A nanobody against holo-[acyl-carrier-protein] synthase

The starting design is a 121-residue nanobody (VHH) that sits against a mostly helical patch of holo-[acyl-carrier-protein] synthase from the Terrabacteria group. All structures and binding effects described here are predicted by computation, and none has been measured.

Target sequence: MIYGIGIDITNIDRFKALHNPTSFIKKVLTDKEQAELAGKSGQRAYEFLAGHFSVKESYSKAYGTGLGKKLNFQDIEVEYDDNGRPVISNHPFAGVAHVSISHSKHHVVTQVILEGD

Starting nanobody: DVQLVESGGGLVQAGGSLRLSCAASGFTFSSASMYWGRQAPGKGREWVSFISASGSSTAYASSVKGRFTISRDNAKNTLYLQMNNLKPEDTALYYCAKINEDWNLEKQPSWGQGTQVTVSS

Predicted structure:
Amino acid sequence: MIYGIGIDITNIDRFKALHNPTSFIKKVLTDKEQAELAGKSGQRAYEFLAGHFSVKESYSKAYGTGLGKKLNFQDIEVEYDDNGRPVISNHPFAGVAHVSISHSKHHVVTQVILEGD
Amino acid sequence: DVQLVESGGGLVQAGGSLRLSCAASGFTFSSASMYWGRQAPGKGREWVSFISASGSSTAYASSVKGRFTISRDNAKNTLYLQMNNLKPEDTALYYCAKINEDWNLEKQPSWGQGTQVTVSS
Repeated sequence: MIYGIGIDITNIDRFKALHNPTSFIKKVLTDKEQAELAGKSGQRAYEFLAGHFSVKESYSKAYGTGLGKKLNFQDIEVEYDDNGRPVISNHPFAGVAHVSISHSKHHVVTQVILEGD
Repeated sequence: DVQLVESGGGLVQAGGSLRLSCAASGFTFSSASMYWGRQAPGKGREWVSFISASGSSTAYASSVKGRFTISRDNAKNTLYLQMNNLKPEDTALYYCAKINEDWNLEKQPSWGQGTQVTVSS
């Protein structure tokens, strides 16, 4: 049974103009996600950061709270399975979180579906 | 001047074990989070494992979870990777890296030269 659906579109180029990328990255990415980002640079790094930010925005819309006091970026962890598909490996919803990510040169689009009993 | 020197690679049969070391200098090792990455022939770089500065927090890529263990000795400025139950898919150049605190995403991370691990079937 679908609990909620969230979709997000994020401009990748906004992450090239961050005033304090360290503060933003530490806020948005878990330690594991930061470790994965640390091996990237250039466009691939920006796509990674934008994609993870966008998934967490989509998750918050599906969850119904938005990101803030009730749901933090750090409560949501994204990783990739052996086939390179994104999965939400840690999250507070007592059910399954489904995720899809698509991007062009300048934008990333993500969708999250929360599925409960 | 950040310097990272990996050692401990070699040729090993599937199911075997190796312990990699990374000697670090040119920065305050005990204050830096560190990680291991690898690059297989013809593929991009892939992260393997992360450890926080104190050693209290660790993380692993799903492909190595349960088989590999990251550790550090801050008194010796050395990072380790214990690799057990090795598979042919683990064949790669293994390198350690210091996580870049300023997060300048235009700049390549600081990598060691790497140590080759080859797993035969």

Residues are numbered sequentially along each chain, without an antibody numbering scheme. Much of the contact comes from the binder's CDR3 loop. Its Trp103 lies against target Thr22, Ile25, Gln34, Leu37 and Ala38, while its Leu105 meets target Leu37, Ala45 and Tyr46 and shares a main-chain hydrogen bond with target Gly42. Binder Asp102 makes a backbone hydrogen bond to target Thr22, and binder Glu106 and Gln108 hydrogen-bond to target Tyr46 and Ser41, respectively.

Binder Tyr35, Ile99, Pro109 and Trp111 gather around target Ala38 and Gly39 at the end of a helix. Binder Trp47, Phe50 and Ala59 cover the earlier turns, at target Asp31, Lys32, Ala35 and Glu36. Each step below is made on the best design so far, the incumbent, and compared with it.

Step 1. When Q108P is introduced into CDR3, predicted binding holds steady. The glutamine's hydrogen bond to target Ser41 is lost, and proline only grazes that loop residue, which suggests that the bond contributes little. The starting design remains the incumbent.

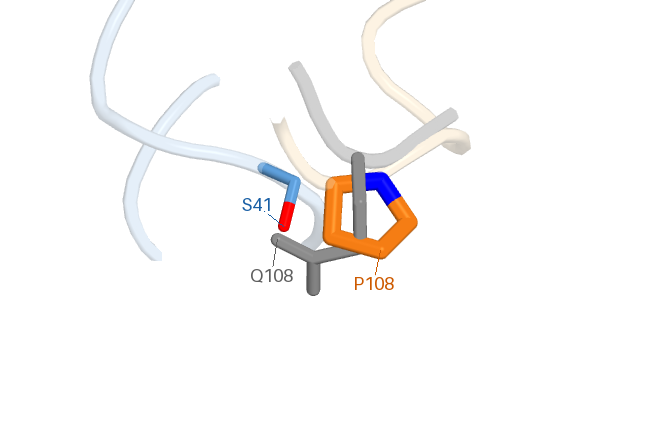
Q108P beside target Ser41, with the old side chain in gray, the new one in orange and the target in blue. Only one of the repeated predictions is pictured each time, with dashes for its possible hydrogen bonds; the discussion ignores those that don't recur across predictions.

Step 2. In this model, A53S and N100P together appear to leave the binder far better at binding the target. Position 53 in CDR2 has no lasting contact as either alanine or serine. In CDR3, Asn100 has none either, but Pro100 rests on target Ala38. Binder Ile99 shifts from target Ala38 to Ala35, and the backbone hydrogen bond to target Thr22 passes from binder Asp102 to Trp103. Proline restricts the backbone and may hold the loop in a shape that suits the helix, although its effect is not separated from the serine's. Both substitutions are carried forward.

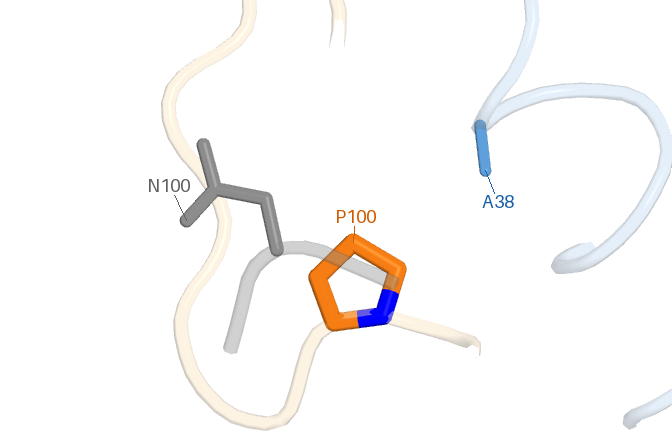
N100P shown with target Ala38.

Step 3. When A59I and P100Y are modeled together, the complex is strongly destabilized. In CDR2, Ile59 keeps the alanine's contact with target Lys32 and also reaches Asp31. Binder Tyr100, however, gives up the proline's contact with target Ala38 and finds no stable replacement. Removal of the proline is a plausible cause, though the isoleucine may contribute. Neither is kept.

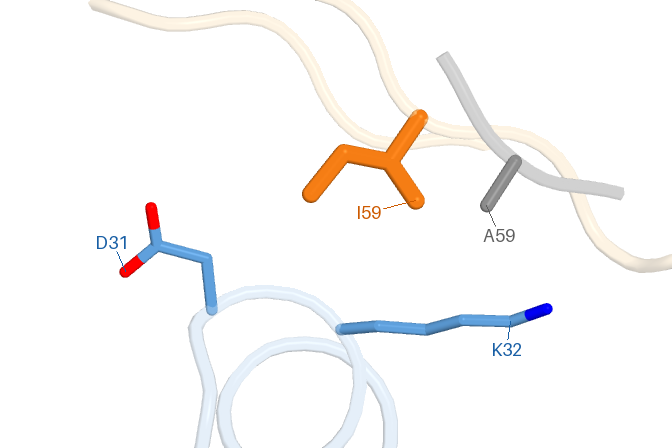
A59I shown with target Asp31 and Lys32.

Step 4. With L105P and P109D, binding is expected to fall far below the incumbent's. Binder Pro105 retains the main-chain bond to target Gly42 and the contact with Tyr46, but lets go of target Ile25, Leu37 and Ala45, all of which the incumbent's leucine touches. Binder Asp109 only skims target Ala38 and Gly39, whereas proline rests on Ala38. Binder Trp103 also moves, leaving target Thr22, Gln34 and Ala38 for Pro21, Tyr46 and Leu49. The pair seems to remove nonpolar contact and unseat CDR3, and it is dropped.

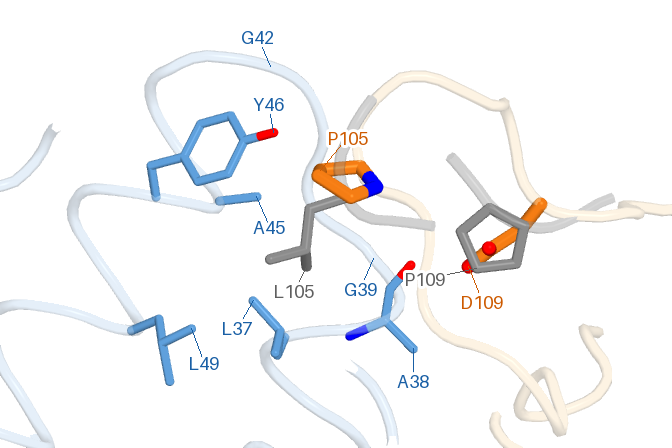
L105P and P109D with target Leu37, Ala38, Gly39, Gly42, Ala45, Tyr46 and Leu49.

Step 5. When L105W is introduced into the incumbent, predicted binding declines. Tryptophan keeps the leucine's nonpolar partners and adds target Pro21 and Leu49. Yet the main-chain bond to target Gly42 disappears, and binder Glu106 loses both its hydrogen bond and its packing with target Tyr46. The larger ring probably fits only by displacing the loop that carries it. Leucine stays.

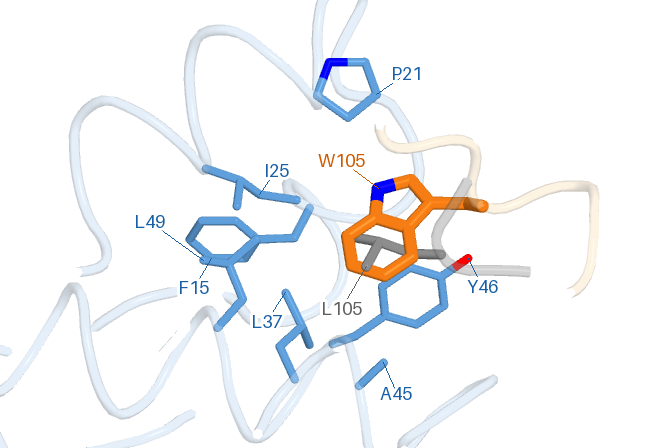
L105W among target Phe15, Pro21, Ile25, Leu37, Ala45, Tyr46 and Leu49.

Step 6. In this model, L105T appears to leave the binder much worse at binding. The variant cannot be placed reliably on the target, so there are no new contacts to read. Threonine is shorter than leucine, branches next to the backbone and carries a hydroxyl, so it probably fills the nonpolar patch at target Ile25, Leu37, Ala45 and Tyr46 poorly. The incumbent stands.

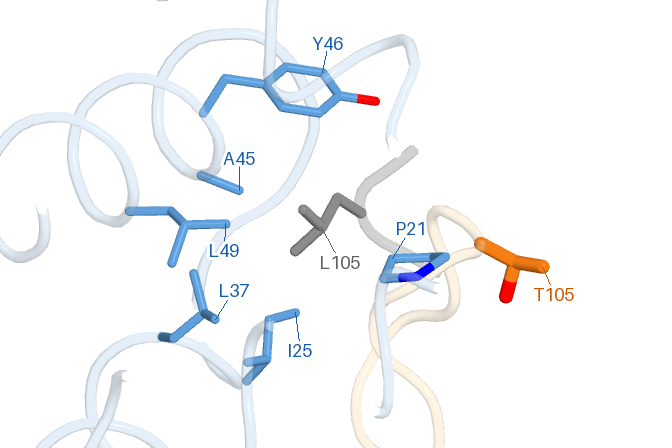
L105T laid onto the earlier design's pose, with target Pro21, Ile25, Leu37, Ala45, Tyr46 and Leu49.

Step 7. When L105E is modeled, the complex is greatly destabilized. Again no trustworthy arrangement of the two chains emerges. In the leucine's place, glutamate would have to shed water from a charged group to lie against largely nonpolar side chains, a likely reason for the loss. It is not kept.

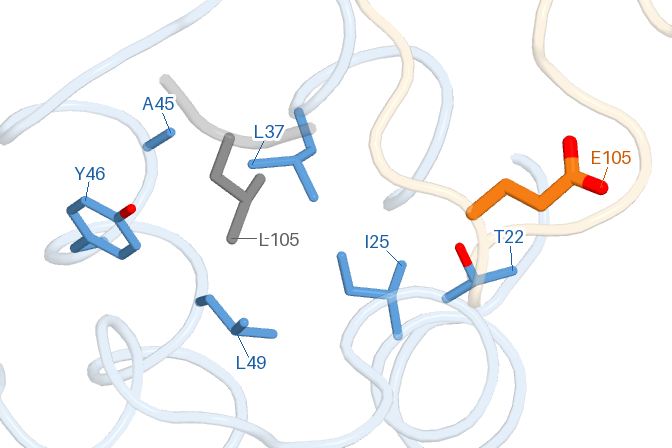
L105E superimposed on the earlier design's pose, with target Thr22, Ile25, Leu37, Ala45, Tyr46 and Leu49.

Step 8. Once F50R is made in CDR2, binding is expected to decrease relative to the incumbent. Arginine lies against target Asp31 and Ala35 just as phenylalanine does, and binder Tyr35 gains a hydrogen bond to the backbone of target Gly39. No salt bridge to the aspartate appears, despite the opposite charges. The contacts do not explain the decline, though a flat, uncharged ring may simply cover this helix face better. Phenylalanine stays.

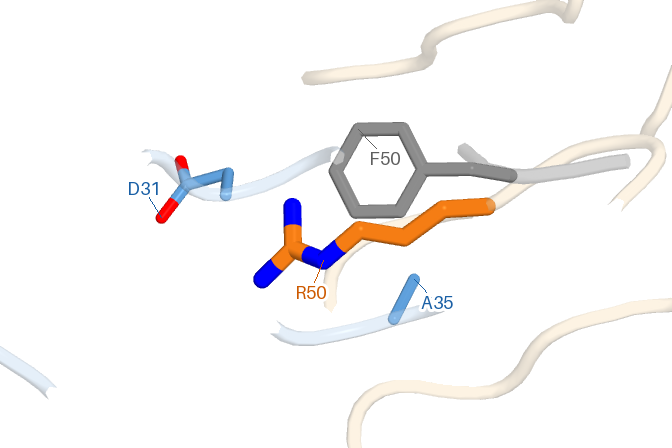
F50R shown with target Asp31 and Ala35.

Step 9. When L105Y and E106Q are introduced together, predicted binding declines sharply. Binder Tyr105 still touches target Ile25 and Tyr46, but loses Leu37, Ala45 and the main-chain bond to Gly42. Binder Gln106 keeps none of the glutamate's hold on target Tyr46, perhaps because a neutral amide accepts a hydrogen bond less strongly than a carboxylate. Both positions lose contacts, so the cost cannot be assigned to either alone. The pair is set aside.

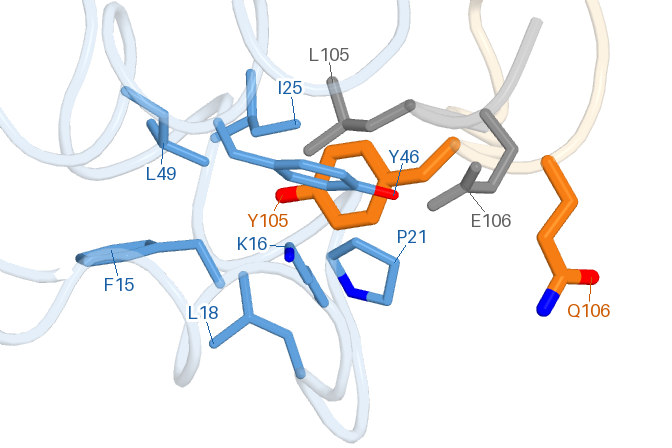
L105Y and E106Q with target Phe15, Lys16, Leu18, Pro21, Ile25, Tyr46 and Leu49.

Step 10. In this model, Y35F with L105F appears to leave the binder worse at binding. In CDR1, Phe35 covers target Ala35 and Ala38 as the tyrosine does. Binder Phe105 adds target Leu49 to the leucine's partners but forfeits the bond to target Gly42, and binder Glu106 comes away from target Tyr46. New contacts from binder Ser33 to target Asp31 and from binder Ile99 to target Gln34 do not compensate. The resemblance to L105W suggests that a ring is too bulky at binder position 105, although Y35F may share the cost. Neither is carried forward.

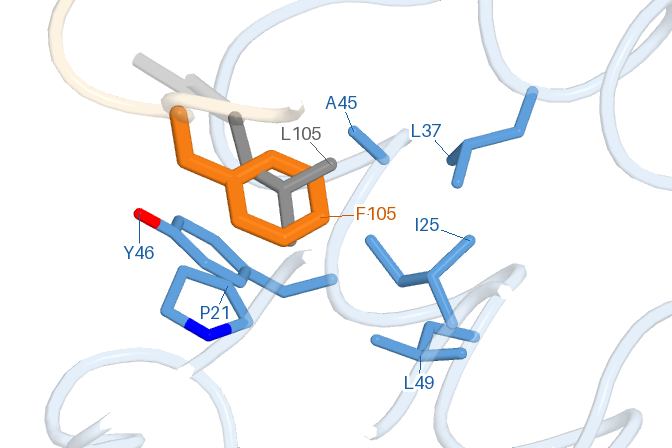
L105F among target Pro21, Ile25, Leu37, Ala45, Tyr46 and Leu49.

Step 11. When A59Y is modeled, the stability of the complex is essentially unaffected. Tyrosine leans on target Lys32 as alanine does, and binder Trp47 gains a hydrogen bond to target Glu36. The position seems to have room for a large side chain without rewarding it, which points further toward the lost proline as the trouble in step 3. Alanine stays.

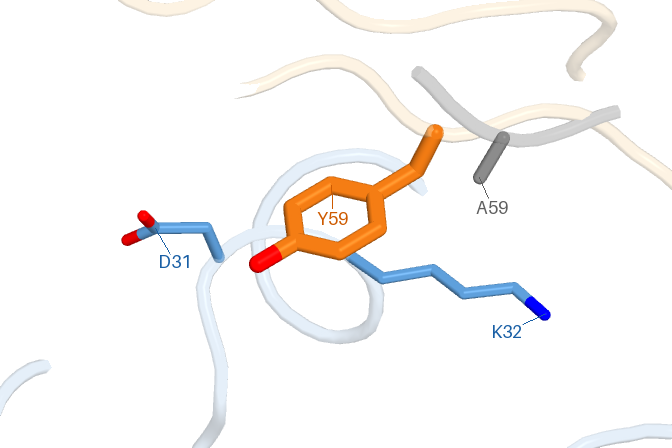
A59Y shown with target Asp31 and Lys32.

Step 12. With W103S, binding is expected to decrease steeply relative to the incumbent. The tryptophan spans target Thr22 and Ile25 on one helix and Gln34, Leu37 and Ala38 on the next, while the serine variant has no dependable position on the target. A small polar side chain cannot cover that surface, and the result suggests that the indole ring is a main anchor. Tryptophan is retained.

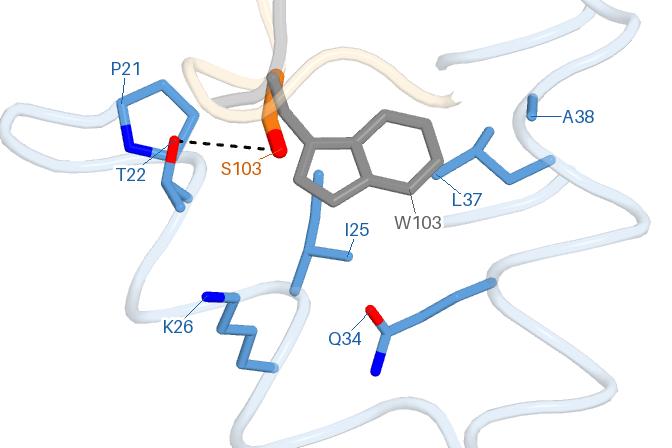
W103S with target Pro21, Thr22, Ile25, Lys26, Gln34, Leu37 and Ala38.

Step 13. When P100N and W103Y are introduced into the incumbent, predicted binding drops by a wide margin. The restored binder Asn100 loses the proline's contact with target Ala38. Binder Ile99 returns to that alanine and binder Asp102 regains its backbone bond to target Thr22, as in the starting design, supporting the idea that proline shapes the loop. Binder Tyr103 touches target Thr22, Ile25 and Lys26 and hydrogen-bonds to Gln34, but no longer reaches Leu37 or Ala38. Either change could be costly, and both are discarded.

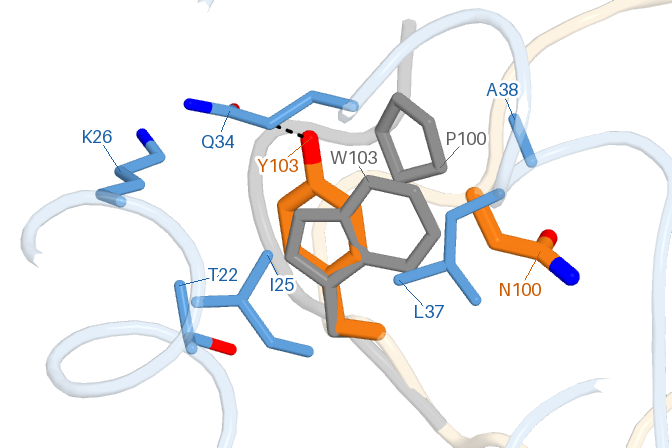
W103Y and P100N with target Thr22, Ile25, Lys26, Gln34, Leu37 and Ala38.

Step 14. In this model, Y35W appears to leave the binder no better or worse at binding. Tryptophan covers target Ala35 and Ala38 as tyrosine does, so either ring seems adequate over these small side chains. Binder Ser33, Ile99 and Gln108 pick up contacts with target Asp31, Gln34 and Gly39, respectively, with no clear benefit. Tyrosine stays.

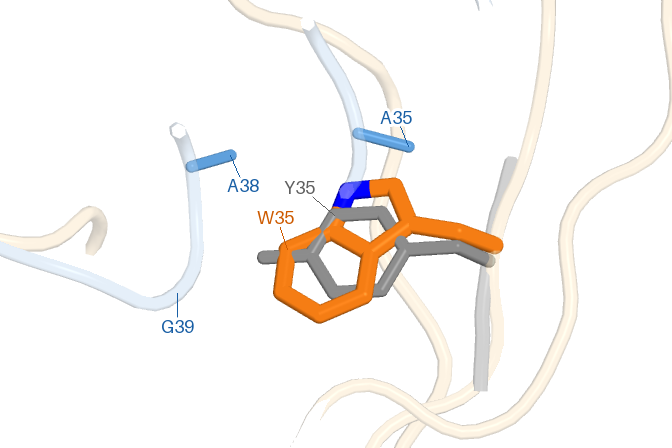
Y35W shown with target Ala35, Ala38 and Gly39.

Step 15. When Y35F and Q108T are modeled together, the complex is severely destabilized. Binder Phe35 keeps target Ala38 but loses Ala35, while binder Thr108, like the incumbent's glutamine, only brushes target Ser41. CDR3 slips toward its starting arrangement: Ile99 moves back to target Ala38, the backbone bond to target Thr22 reverts from binder Trp103 to Asp102, and binder Leu105 loses target Ile25. This shift may outweigh a new hydrogen bond from binder Ser57 to target Asp31, but neither substitution is tested alone. The incumbent is unchanged.

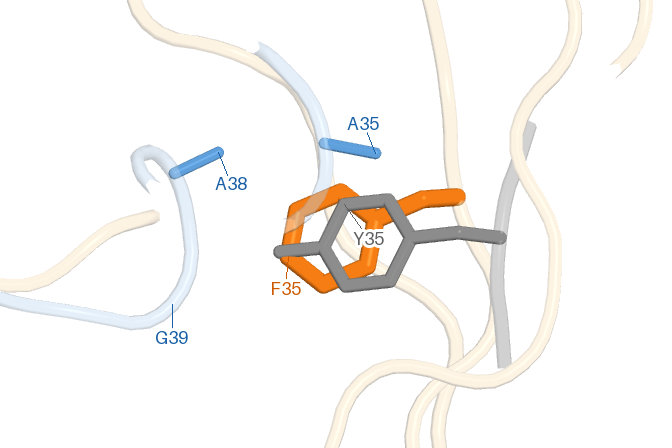
Y35F shown with target Ala35, Ala38 and Gly39.

Step 16. Once D102F is made in CDR3, binding is expected to increase relative to the incumbent. Phenylalanine, like the aspartate, has only glancing contact with target Thr22. Elsewhere, binder Ser33 settles against target Asp31 with a hydrogen bond, and binder Ile99 reaches target Gln34. Similar gains bring no benefit in step 14, so the contacts do not fully explain the result. Removing the charge or altering the loop's preferred shape may help. D102F joins the incumbent.

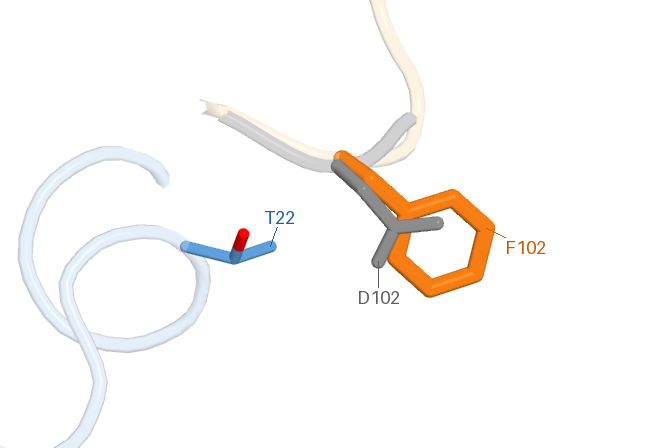
D102F shown with target Thr22.

Step 17. When Q108S is introduced into the new incumbent, predicted binding stays about the same. Binder Gln108 now lies along target Gly39 and Lys40 and hydrogen-bonds to the Gly39 backbone, whereas serine only skirts the target from Ala38 to Ser41. As in step 1, the glutamine's contacts seem dispensable. The substitution is not adopted.

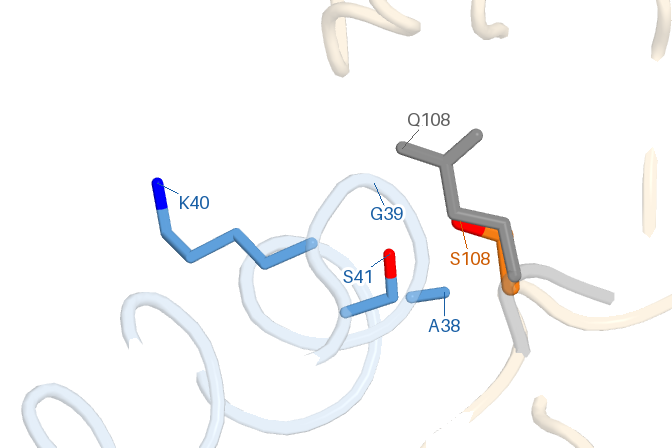
Q108S with target Ala38, Gly39, Lys40 and Ser41.

Step 18. In this model, K107A with P109L appears to leave binding level with the incumbent's. Binder position 107 hardly meets target Ser41 as lysine or alanine, and binder Leu109 takes over the proline's nonpolar contact with target Ala38. Binder Gln108 loses its hold on target Gly39 and Lys40 at no evident net cost. The incumbent stands.

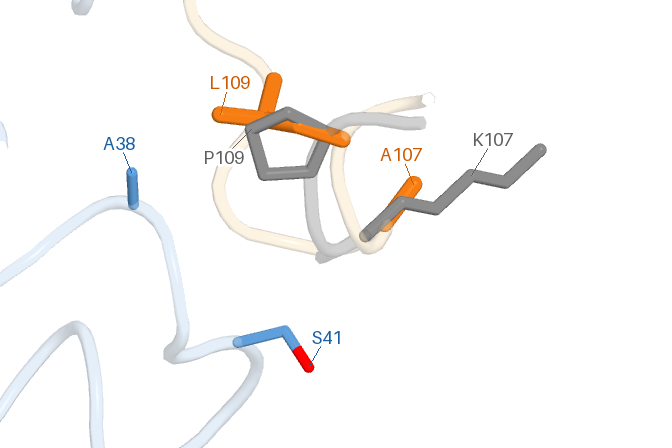
P109L and K107A with target Ala38 and Ser41.

The best design overall is the one from step 16, carrying A53S, N100P and D102F. It is predicted to bind far better than the starting design, and its interface is modeled with confidence. In that model binder Pro100 makes a backbone hydrogen bond to target Lys26, while target Ala38 is covered by binder Tyr35, Trp103, Pro109 and Trp111.

Final nanobody: DVQLVESGGGLVQAGGSLRLSCAASGFTFSSASMYWGRQAPGKGREWVSFISSSGSSTAYASSVKGRFTISRDNAKNTLYLQMNNLKPEDTALYYCAKIPEFWNLEKQPSWGQGTQVTVSS

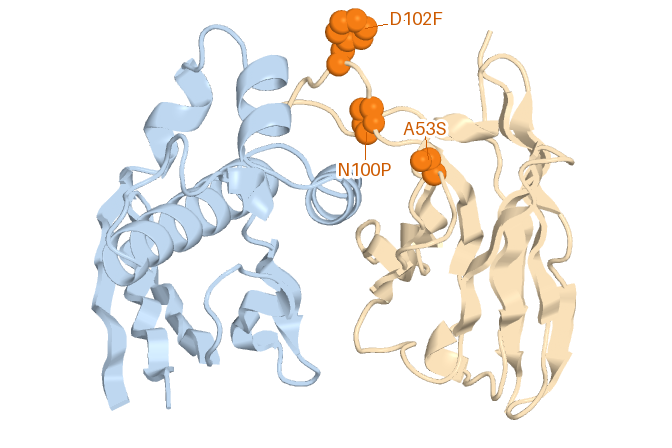
The whole final complex, with the target in pale blue, the binder in pale orange and the side chains that differ from the start as orange spheres.

For this target, the predictions favor a binder anchored by hydrophobic CDR3 side chains on the surface around target Ile25 and Leu37. Binder position 103 does best with a broad tryptophan that bridges the helices. Binder position 105 does best with leucine, which fills the nonpolar patch while preserving the main-chain bond to target Gly42 and the contact between binder Glu106 and target Tyr46. Around these anchors, the favored binder has Pro100, introduced alongside Ser53, and Phe102, which may both act through the shape of the loop.

Over the target helix from Asp31 to Gly39, the predictions favor tyrosine or tryptophan at binder position 35 and phenylalanine over arginine at 50, and they accept a nonpolar proline or leucine at 109. Binder positions 59, 107 and 108 tolerate some changes without gain, though A59I and Q108T each occur in a pair that fares badly, as does Y35F. What the predictions argue against is a small polar residue at 103, a polar, charged or bulky aromatic residue at 105, and combinations that remove Pro100. Added contacts seem to be worth little when they disturb the way CDR3 sits.